# Mutating a minibinder against a PhzF family protein

The target is a PhzF family phenazine biosynthesis protein from Sharpea.

Target sequence: MNVYKNPTCFSRWSVRDRMEEALGIRPIEAYIDRDLMLVLPDAASVRNLKPNLNKIKELEGLIVAVTAHADQEDFDCISRVFAPKLGIPEDPVTGSTHCMITPYWCHRLRKQELICFQASERSGILSTKLCGDRVKVAGQAVLFSKGTILED

Starting binder sequence: NIDIRFWYNAALNTVTARLRDDDGNVVQETLPAVWRDGEYRARFRLRIGDRVLIIRVFIRLNGSVRIVIRFQGRRIVAYRHLPQ

A model of the two together, with the target as the first chain:
Amino acid sequence: MNVYKNPTCFSRWSVRDRMEEALGIRPIEAYIDRDLMLVLPDAASVRNLKPNLNKIKELEGLIVAVTAHADQEDFDCISRVFAPKLGIPEDPVTGSTHCMITPYWCHRLRKQELICFQASERSGILSTKLCGDRVKVAGQAVLFSKGTILED
Amino acid sequence: NIDIRFWYNAALNTVTARLRDDDGNVVQETLPAVWRDGEYRARFRLRIGDRVLIIRVFIRLNGSVRIVIRFQGRRIVAYRHLPQ
Repeated sequence: MNVYKNPTCFSRWSVRDRMEEALGIRPIEAYIDRDLMLVLPDAASVRNLKPNLNKIKELEGLIVAVTAHADQEDFDCISRVFAPKLGIPEDPVTGSTHCMITPYWCHRLRKQELICFQASERSGILSTKLCGDRVKVAGQAVLFSKGTILED
Repeated sequence: NIDIRFWYNAALNTVTARLRDDDGNVVQETLPAVWRDGEYRARFRLRIGDRVLIIRVFIRLNGSVRIVIRFQGRRIVAYRHLPQ
């Protein structure tokens, strides 16, 4: 389990034409800290997003996260994370961006714990908890390899 | 012989390696997968009994995994895919 410090929301960021150009859809809200978090209208917008990575690289923030309220009852929110400035086109599962995503949705949903879906190609489920000024992130370990090394 | 198993935690982007030998010794370690040269990587140095294994795990964004184990002068390579 990783623990991330809850960032201060330094300020709301204005939604800009360049964000719409980079995403193909206009965000409804924007927030900036080290990373840029963009709230999209619905879960389908997050899943179906075809990002222009070159234009995303020109946006503010080190990492760009998009998020929406989930449309499946098993999840509270859905997200995708793009980090072209770091050489990662889309991160499959990103625990650190939940220092922004989790407080945002905890406040809106009046919850302290969330089940979050990251809708990359591989996808992933994150369990998060807002604990004062910190965000705890957890997930499940899955066996992917088993073998025997012979010594003789 | 040495039984070796690997787990991946996608939420934390961590790899866990566990070794068990015929004498019942067990060692387990969990490391973050660190982005480097276009892929995620984890490197273990594990001691079990009087043996040392150097294990490198390379994880591509599409879920392809390459595992390289160095043990007693041997180099063992395995290819896997993360679930789902």

All structures and binding changes described here are computed, not measured.

## p.Trp35Phe + p.Arg80Asn

The binder with p.Trp35Phe + p.Arg80Asn is predicted to bind less avidly than the working design, here the starting sequence. In the binder's fourth strand, Phe35 rests against target Gly87 and Ile88, as tryptophan does. In the eighth, Asn80 preserves arginine's packing and hydrogen bond with target Ser145. Both side chains shrink and a positive charge disappears, but the contacts do not explain the loss.

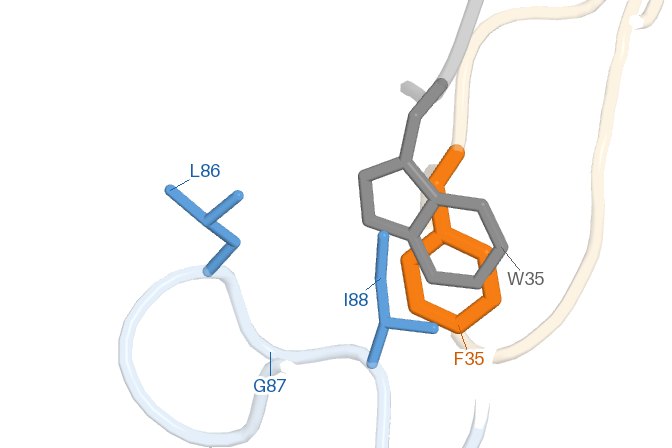
Binder p.Trp35Phe beside target Leu86, Gly87 and Ile88, with the old side chain gray, the new one orange and target residues blue. Throughout, dashed lines are the polar contacts of just the one model drawn; the text counts only contacts that most of the models share.

## p.Ala11Glu + p.Leu53Met + p.Arg80Ser

Bearing p.Ala11Glu + p.Leu53Met + p.Arg80Ser, the binder is expected to bind far less strongly. Loop residue Glu11 adds target Gly139 to alanine's contact with Leu126, while Met53, like leucine, only grazes target Ile149. Ser80 exchanges target Ser145 for a hydrogen bond to the Phe144 backbone. Binder Asn1, Asn9 and Leu12 also lose contacts, so the charged glutamate may unsettle its loop, although no mutation is isolated.

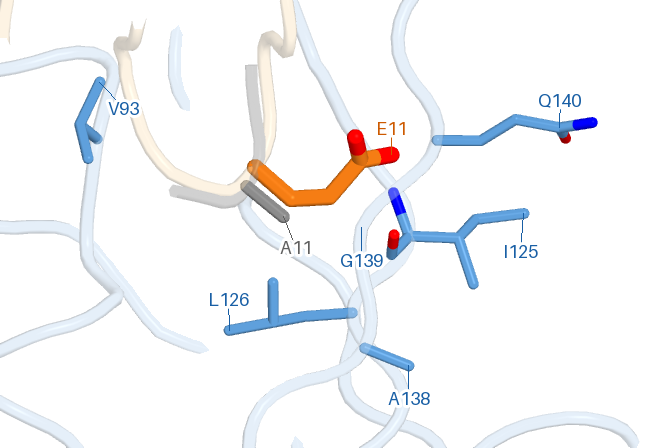
Binder p.Ala11Glu near target Leu126 and Gly139.

## p.Ile4Thr + p.Asn62Asp

The mutations p.Ile4Thr + p.Asn62Asp leave the binder's predicted hold about as it was. In the first strand, Thr4 retains the backbone pairing with target Gly147 and the packing on Ile149, while its hydroxyl replaces packing on Gly147 with a hydrogen bond. Loop position 62 makes no lasting target contact in either form, and binder Arg5 slips off target Leu143. Neither mutation is kept.

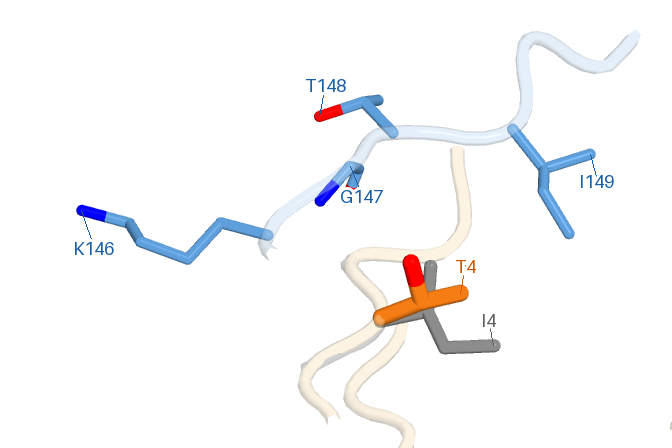
Binder p.Ile4Thr beside target Gly147 and Ile149.

## p.Leu12Gln + p.Ile67Met + p.Arg80Phe

With p.Leu12Gln + p.Ile67Met + p.Arg80Phe, predicted binding is down against the working design. Loop residue Leu12 packs against target Met1, Asn2 and Val137; glutamine keeps Asn2 but otherwise offers a hydrogen bond to the Val137 backbone. Met67 and Phe80 both settle onto target Phe144, while binder Pro83 leaves it and position 80 forfeits its hydrogen bond to target Ser145. The added packing apparently fails to repay these losses.

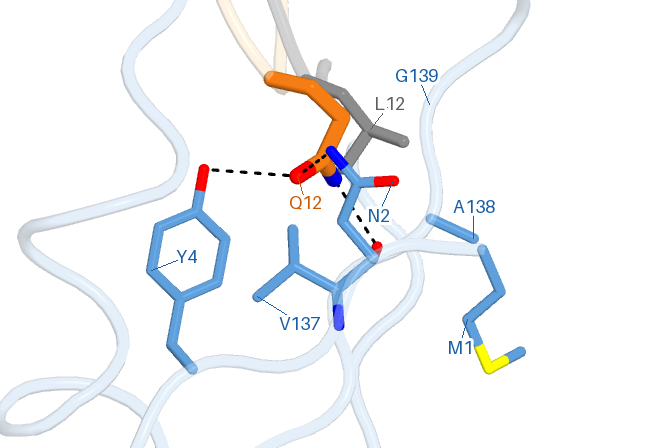
Binder p.Leu12Gln among target Met1, Asn2 and Val137.

## p.Phe6His + p.Gln72Arg

Introduced into the binder, p.Phe6His + p.Gln72Arg improves the computed affinity, and this mutant becomes the working design. His6, in the first strand, pairs and packs with target Phe144 and Ser145 just as phenylalanine does. Loop residue Gln72 only brushes target Glu151, whereas the positively charged arginine forms a salt bridge with it. Binder Arg80 also gains a hydrogen bond to the target Lys146 backbone. The salt bridge is a plausible contributor, but either mutation could be responsible.

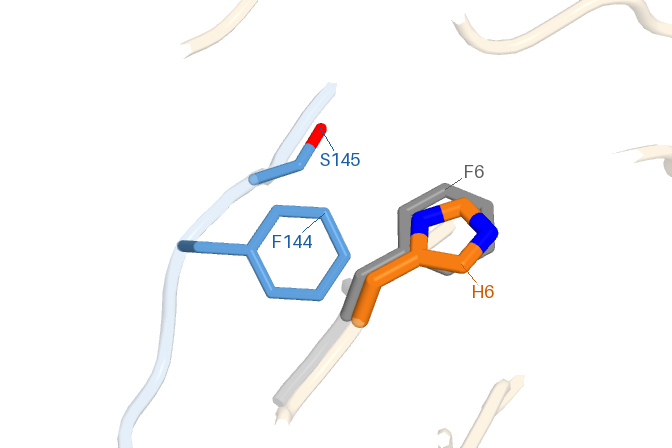
Binder p.Phe6His against target Phe144 and Ser145.

## p.Ala10Trp

Introducing p.Ala10Trp lowers the predicted affinity. Alanine, in the loop after the first strand, touches target Val93; tryptophan extends onto Gly124 and Ile125 as well. More contact need not mean a better fit, and the rigid, largely nonpolar ring may suit this site poorly.

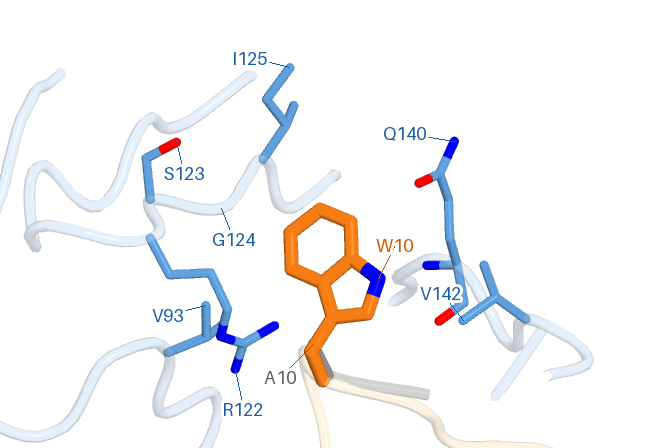
Binder p.Ala10Trp near target Val93, Gly124 and Ile125.

## p.His6Ile + p.Trp35Tyr

The binder with p.His6Ile + p.Trp35Tyr should, by prediction, bind less avidly than the working design. Ile6 retains histidine's contacts with target Phe144 and Ser145. Tyr35 stays on target Ile88 but stops packing on Gly87, and its hydrogen bond moves from the Leu86 backbone to that of Gly87. Binder Ile4, Val15 and Ile69 lose packing while Ile67 and Arg80 gain some, suggesting a shift in fit that neither mutation can be singled out for.

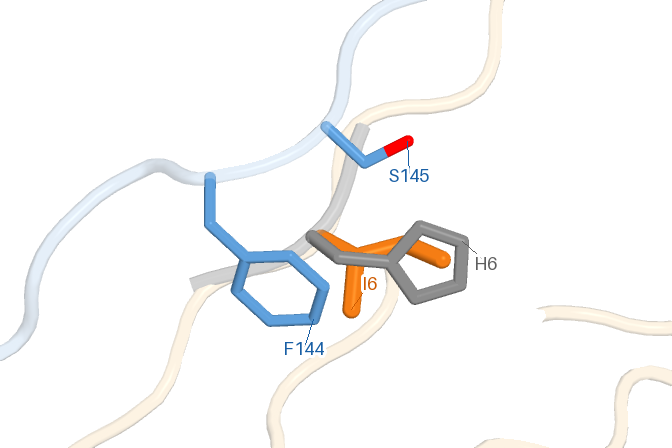
Binder p.His6Ile against target Phe144 and Ser145.

## p.Ile69Leu

Bearing p.Ile69Leu, the binder is modelled as binding with essentially unchanged strength. Either isomer packs from the seventh strand onto target Ile149, although with leucine, binder Ile4 and Ile76 lose some packing. Hydrophobic character seems to matter more here than branching. The working design retains isoleucine.

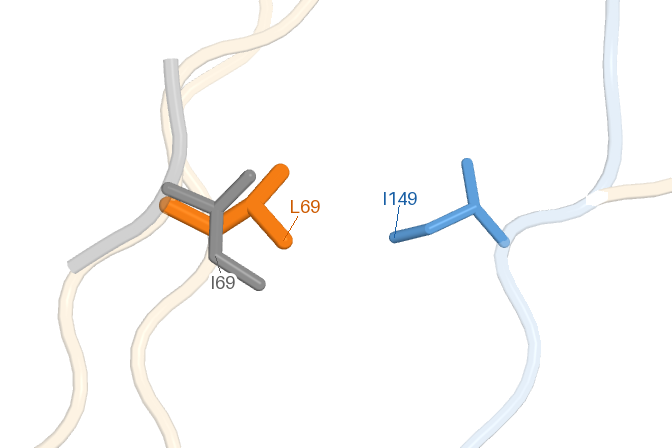
Binder p.Ile69Leu beside target Ile149.

## p.Ile4Thr

On its own, p.Ile4Thr leaves the predicted hold tighter and is carried forward. Threonine is branched like isoleucine and still packs on target Ile149, but also hydrogen-bonds to the Gly147 backbone. That dual character probably explains the gain, despite a lost backbone bond between binder Ala11 and target Gly95. The earlier neutral result may reflect the accompanying p.Asn62Asp or the different residues then at binder positions 6 and 72.

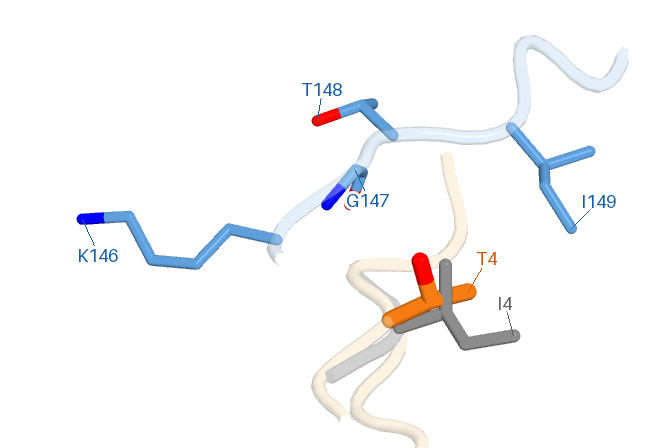
Binder p.Ile4Thr next to target Gly147 and Ile149.

## p.Tyr8Met

With p.Tyr8Met, predicted binding is sharply down. This first-strand position still pairs with the target Val142 backbone and packs on Phe144, so the contacts alone give no explanation. A flexible methionine may be a poor substitute for a flat aromatic ring against phenylalanine.

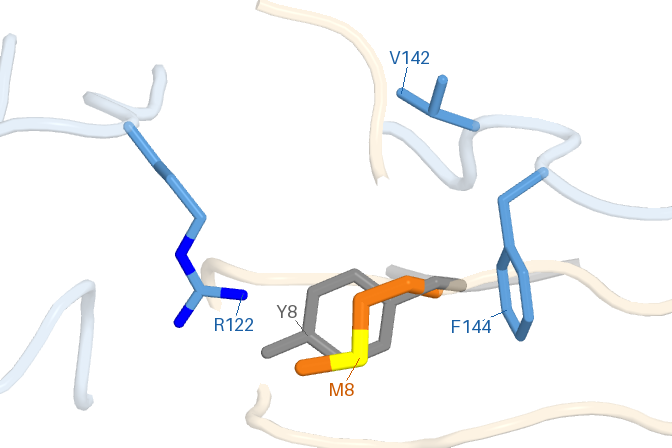
Binder p.Tyr8Met near target Arg122, Val142 and Phe144.

## p.Asp3Glu + p.Ala10Val + p.Pro83Leu

Introduced together, p.Asp3Glu + p.Ala10Val + p.Pro83Leu severely compromise the computed affinity. Glu3, like aspartate, hardly reaches target Gly147 and Thr148, and Leu83 keeps proline's contact with target Val142. Val10 loses target Val93 and merely skims Arg122 and Gly124. Branching close to the backbone may fit this loop badly, though removing proline could also loosen the binder's tail.

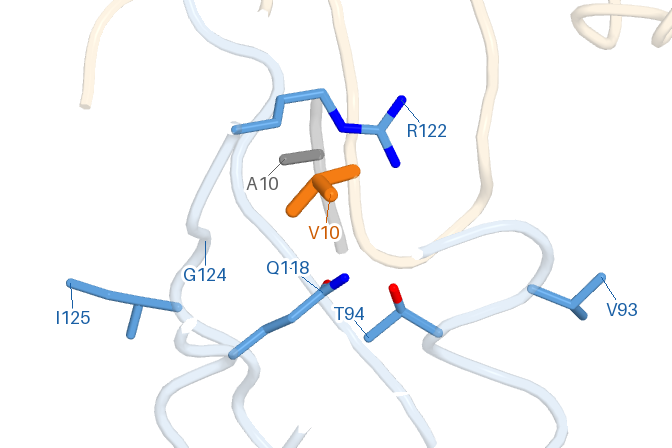
Binder p.Ala10Val near target Val93, Arg122 and Gly124.

## p.Thr4Arg + p.Arg80Leu

Introducing p.Thr4Arg + p.Arg80Leu greatly lowers the predicted affinity. The mutant cannot be placed reliably on the target, so its contacts are unknown. In the working design, Thr4 engages target Gly147 and Ile149, and Arg80 hydrogen-bonds to target Ser145 and the Lys146 backbone. Arginine may be too long for the first site, and leucine's side chain cannot hydrogen-bond at the second.

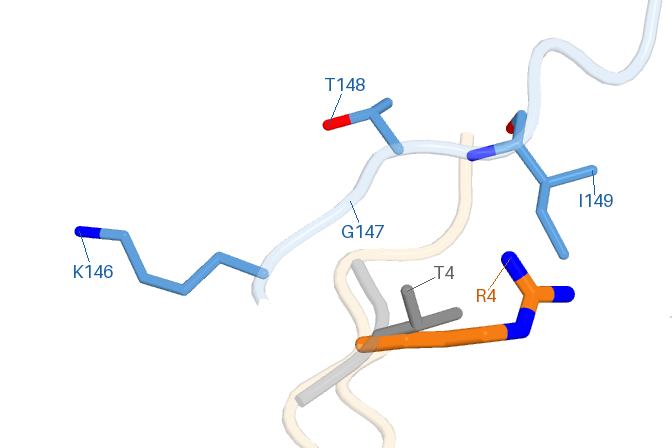
Binder p.Thr4Arg, laid onto the working design's pose, near target Gly147 and Ile149.

## p.Arg5Phe + p.Leu61Met + p.Ile76Pro

The binder with p.Arg5Phe + p.Leu61Met + p.Ile76Pro is expected to bind far less avidly than the working design. Phe5 removes a like-charge pairing with target Lys146 but loses Leu143. Loop residue Met61 keeps target Pro92 and trades Ile88 for Glu90. Pro76 abandons target Ile149, and binder Arg72 and Arg74 lose their bonds to target Glu151 and Leu150. Proline lacks a backbone amide hydrogen and may disrupt the eighth strand, though its effect is not isolated.

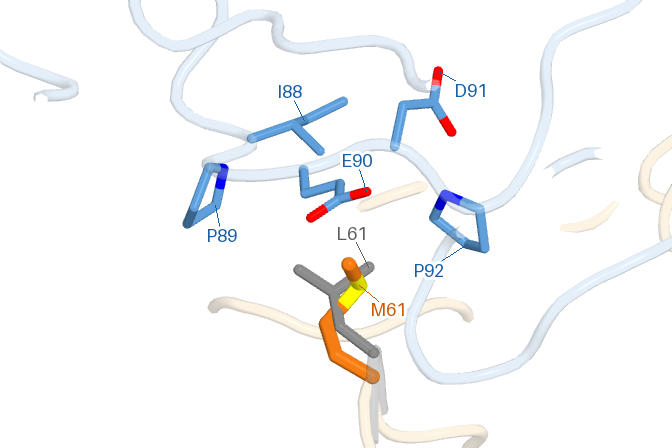
Binder p.Leu61Met near target Ile88, Glu90 and Pro92.

## p.Asn1Gly + p.Ala10Gln + p.Glu39Ser

Bearing p.Asn1Gly + p.Ala10Gln + p.Glu39Ser, the binder is predicted to bind more strongly, and all three mutations enter the working design. Gly1 gives up asparagine's contacts with target Thr148, Leu150 and Glu151, while position 39 has no persistent target contact before or after. Gln10 keeps target Val93 and hydrogen-bonds to Arg122 and the Ser123 backbone. Binder Leu12 and Leu61 gain backbone bonds to target Asn2 and Arg122, respectively. Unlike tryptophan or valine, glutamine is flexible with a polar tip, which may suit the site, but the gain belongs to the combination.

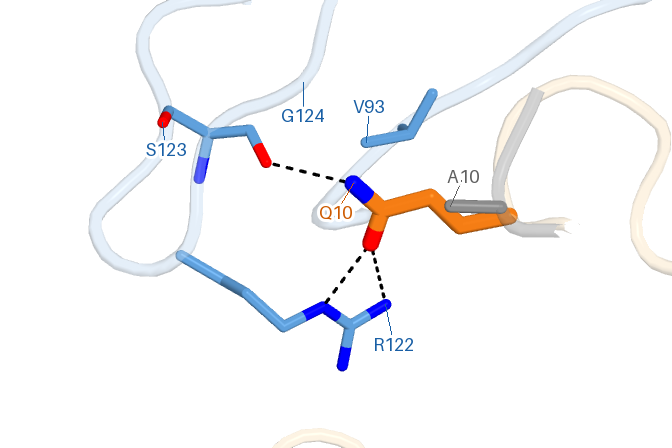
Binder p.Ala10Gln among target Val93, Arg122 and Ser123.

## p.Ala11Gln + p.Arg72Glu + p.Arg74Met

The mutations p.Ala11Gln + p.Arg72Glu + p.Arg74Met leave the modelled hold much looser. Gln11 keeps target Leu126 and adds hydrogen bonds to target Tyr4, Gly95, Ile125 and Gln140, but binder Asn9, Leu12 and Leu61 lose theirs. Arg72, by now only grazing target Glu151, becomes a like charge beside it, and Met74 drops arginine's bond to the target Leu150 backbone. Repulsion and lost bonds probably outweigh the new contacts.

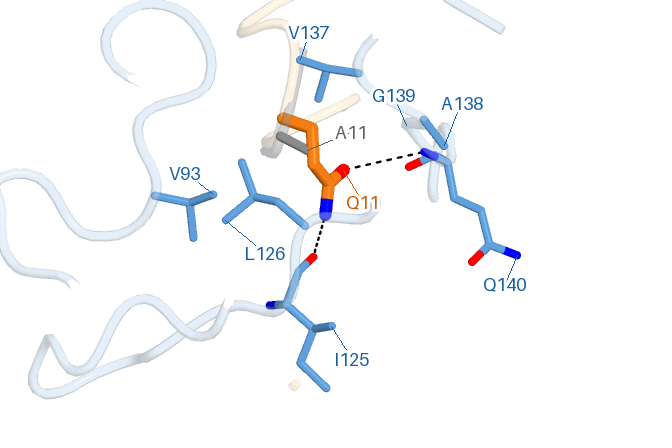
Binder p.Ala11Gln near target Ile125, Leu126, Gly139 and Gln140.

## p.Arg5Glu + p.His6Phe

With p.Arg5Glu + p.His6Phe, predicted binding is down. Although glutamate could attract target Lys146, Glu5 leaves it for Leu143 and forms no salt bridge. Phe6 matches histidine's contacts, but binder Leu12 loses its bond to target Asn2, and Arg80 its bond to the target Lys146 backbone. The latter first appears alongside His6, hinting that histidine supports it, although a second mutation is present each time.

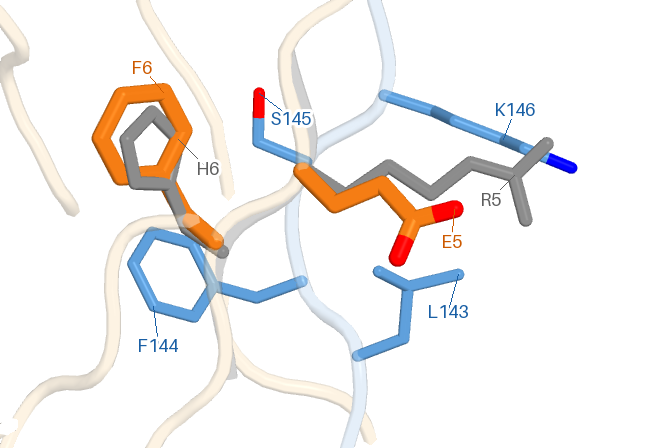
Binder p.Arg5Glu + p.His6Phe along target Leu143, Phe144, Ser145 and Lys146.

## p.Val15Asn + p.Arg74His

Introduced into the binder, p.Val15Asn + p.Arg74His badly compromises the computed affinity, and no dependable pose emerges. Val15, in the second strand, lies at the fringe of target Phe144, while Arg74 hydrogen-bonds to the target Leu150 backbone. Asparagine may destabilize the strand, and histidine may be too short for that bond; neither inference can be checked from contacts.

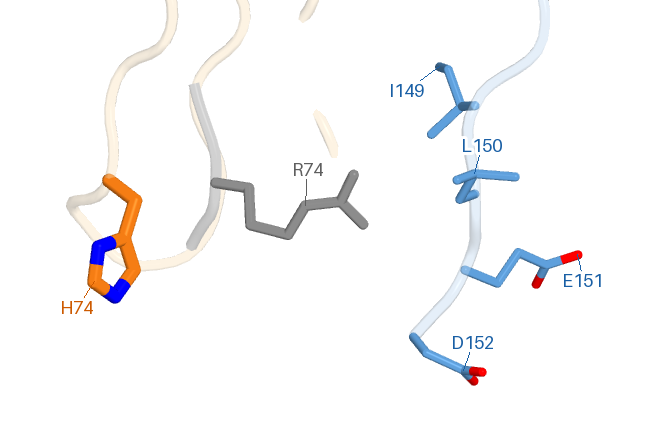
Binder p.Arg74His, laid onto the working design's pose, near target Leu150 and Glu151.

## The resulting design

The best design carries p.Asn1Gly + p.Ile4Thr + p.Phe6His + p.Ala10Gln + p.Glu39Ser + p.Gln72Arg. It is predicted to bind far better than the starting binder, with a confidently modelled interface.

Final binder sequence: GIDTRHWYNQALNTVTARLRDDDGNVVQETLPAVWRDGSYRARFRLRIGDRVLIIRVFIRLNGSVRIVIRFRGRRIVAYRHLPQ

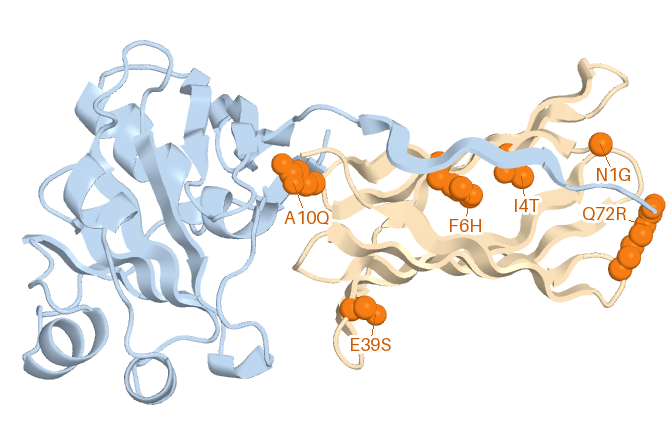
The final complex, with the target pale blue, the binder pale orange and side chains that differ from the start as orange spheres.

## What the predictions favor

The predictions favor a binder strand, residues 2 to 8, paired backbone to backbone with target Val142 through Ile149. Along it, they prefer threonine at position 4, combining packing with a hydrogen bond, and tyrosine over methionine at 8. These are the best-isolated preferences; histidine at 6 is supported only in combinations.

Hydrophobic side chains cover target Phe144 from binder positions 65, 67 and 82, and target Ile149 from 69, 71 and 76, with leucine also tolerated at 69. Binder Trp35 and Leu61 cover target Ile88. In the loop after the first strand, the favored arrangement is flexible, polar Gln10, small Ala11 and hydrophobic Leu12.

Binder arginines supply polar contacts: Arg51 with target Glu151, Arg74 with the Leu150 backbone, and Arg80 with Ser145 and Lys146. Every mutant replacing Arg74 or Arg80 fares worse, though always with other mutations present. Arg72 is retained, but its salt bridge does not persist.

The predictions disfavor tryptophan at binder position 10 and, less certainly, valine there, larger residues at 11, arginine at 4, proline in the eighth strand and an acidic residue at 72 facing target Glu151. Extra contacts alone do not ensure better predicted binding, especially when existing ones are displaced.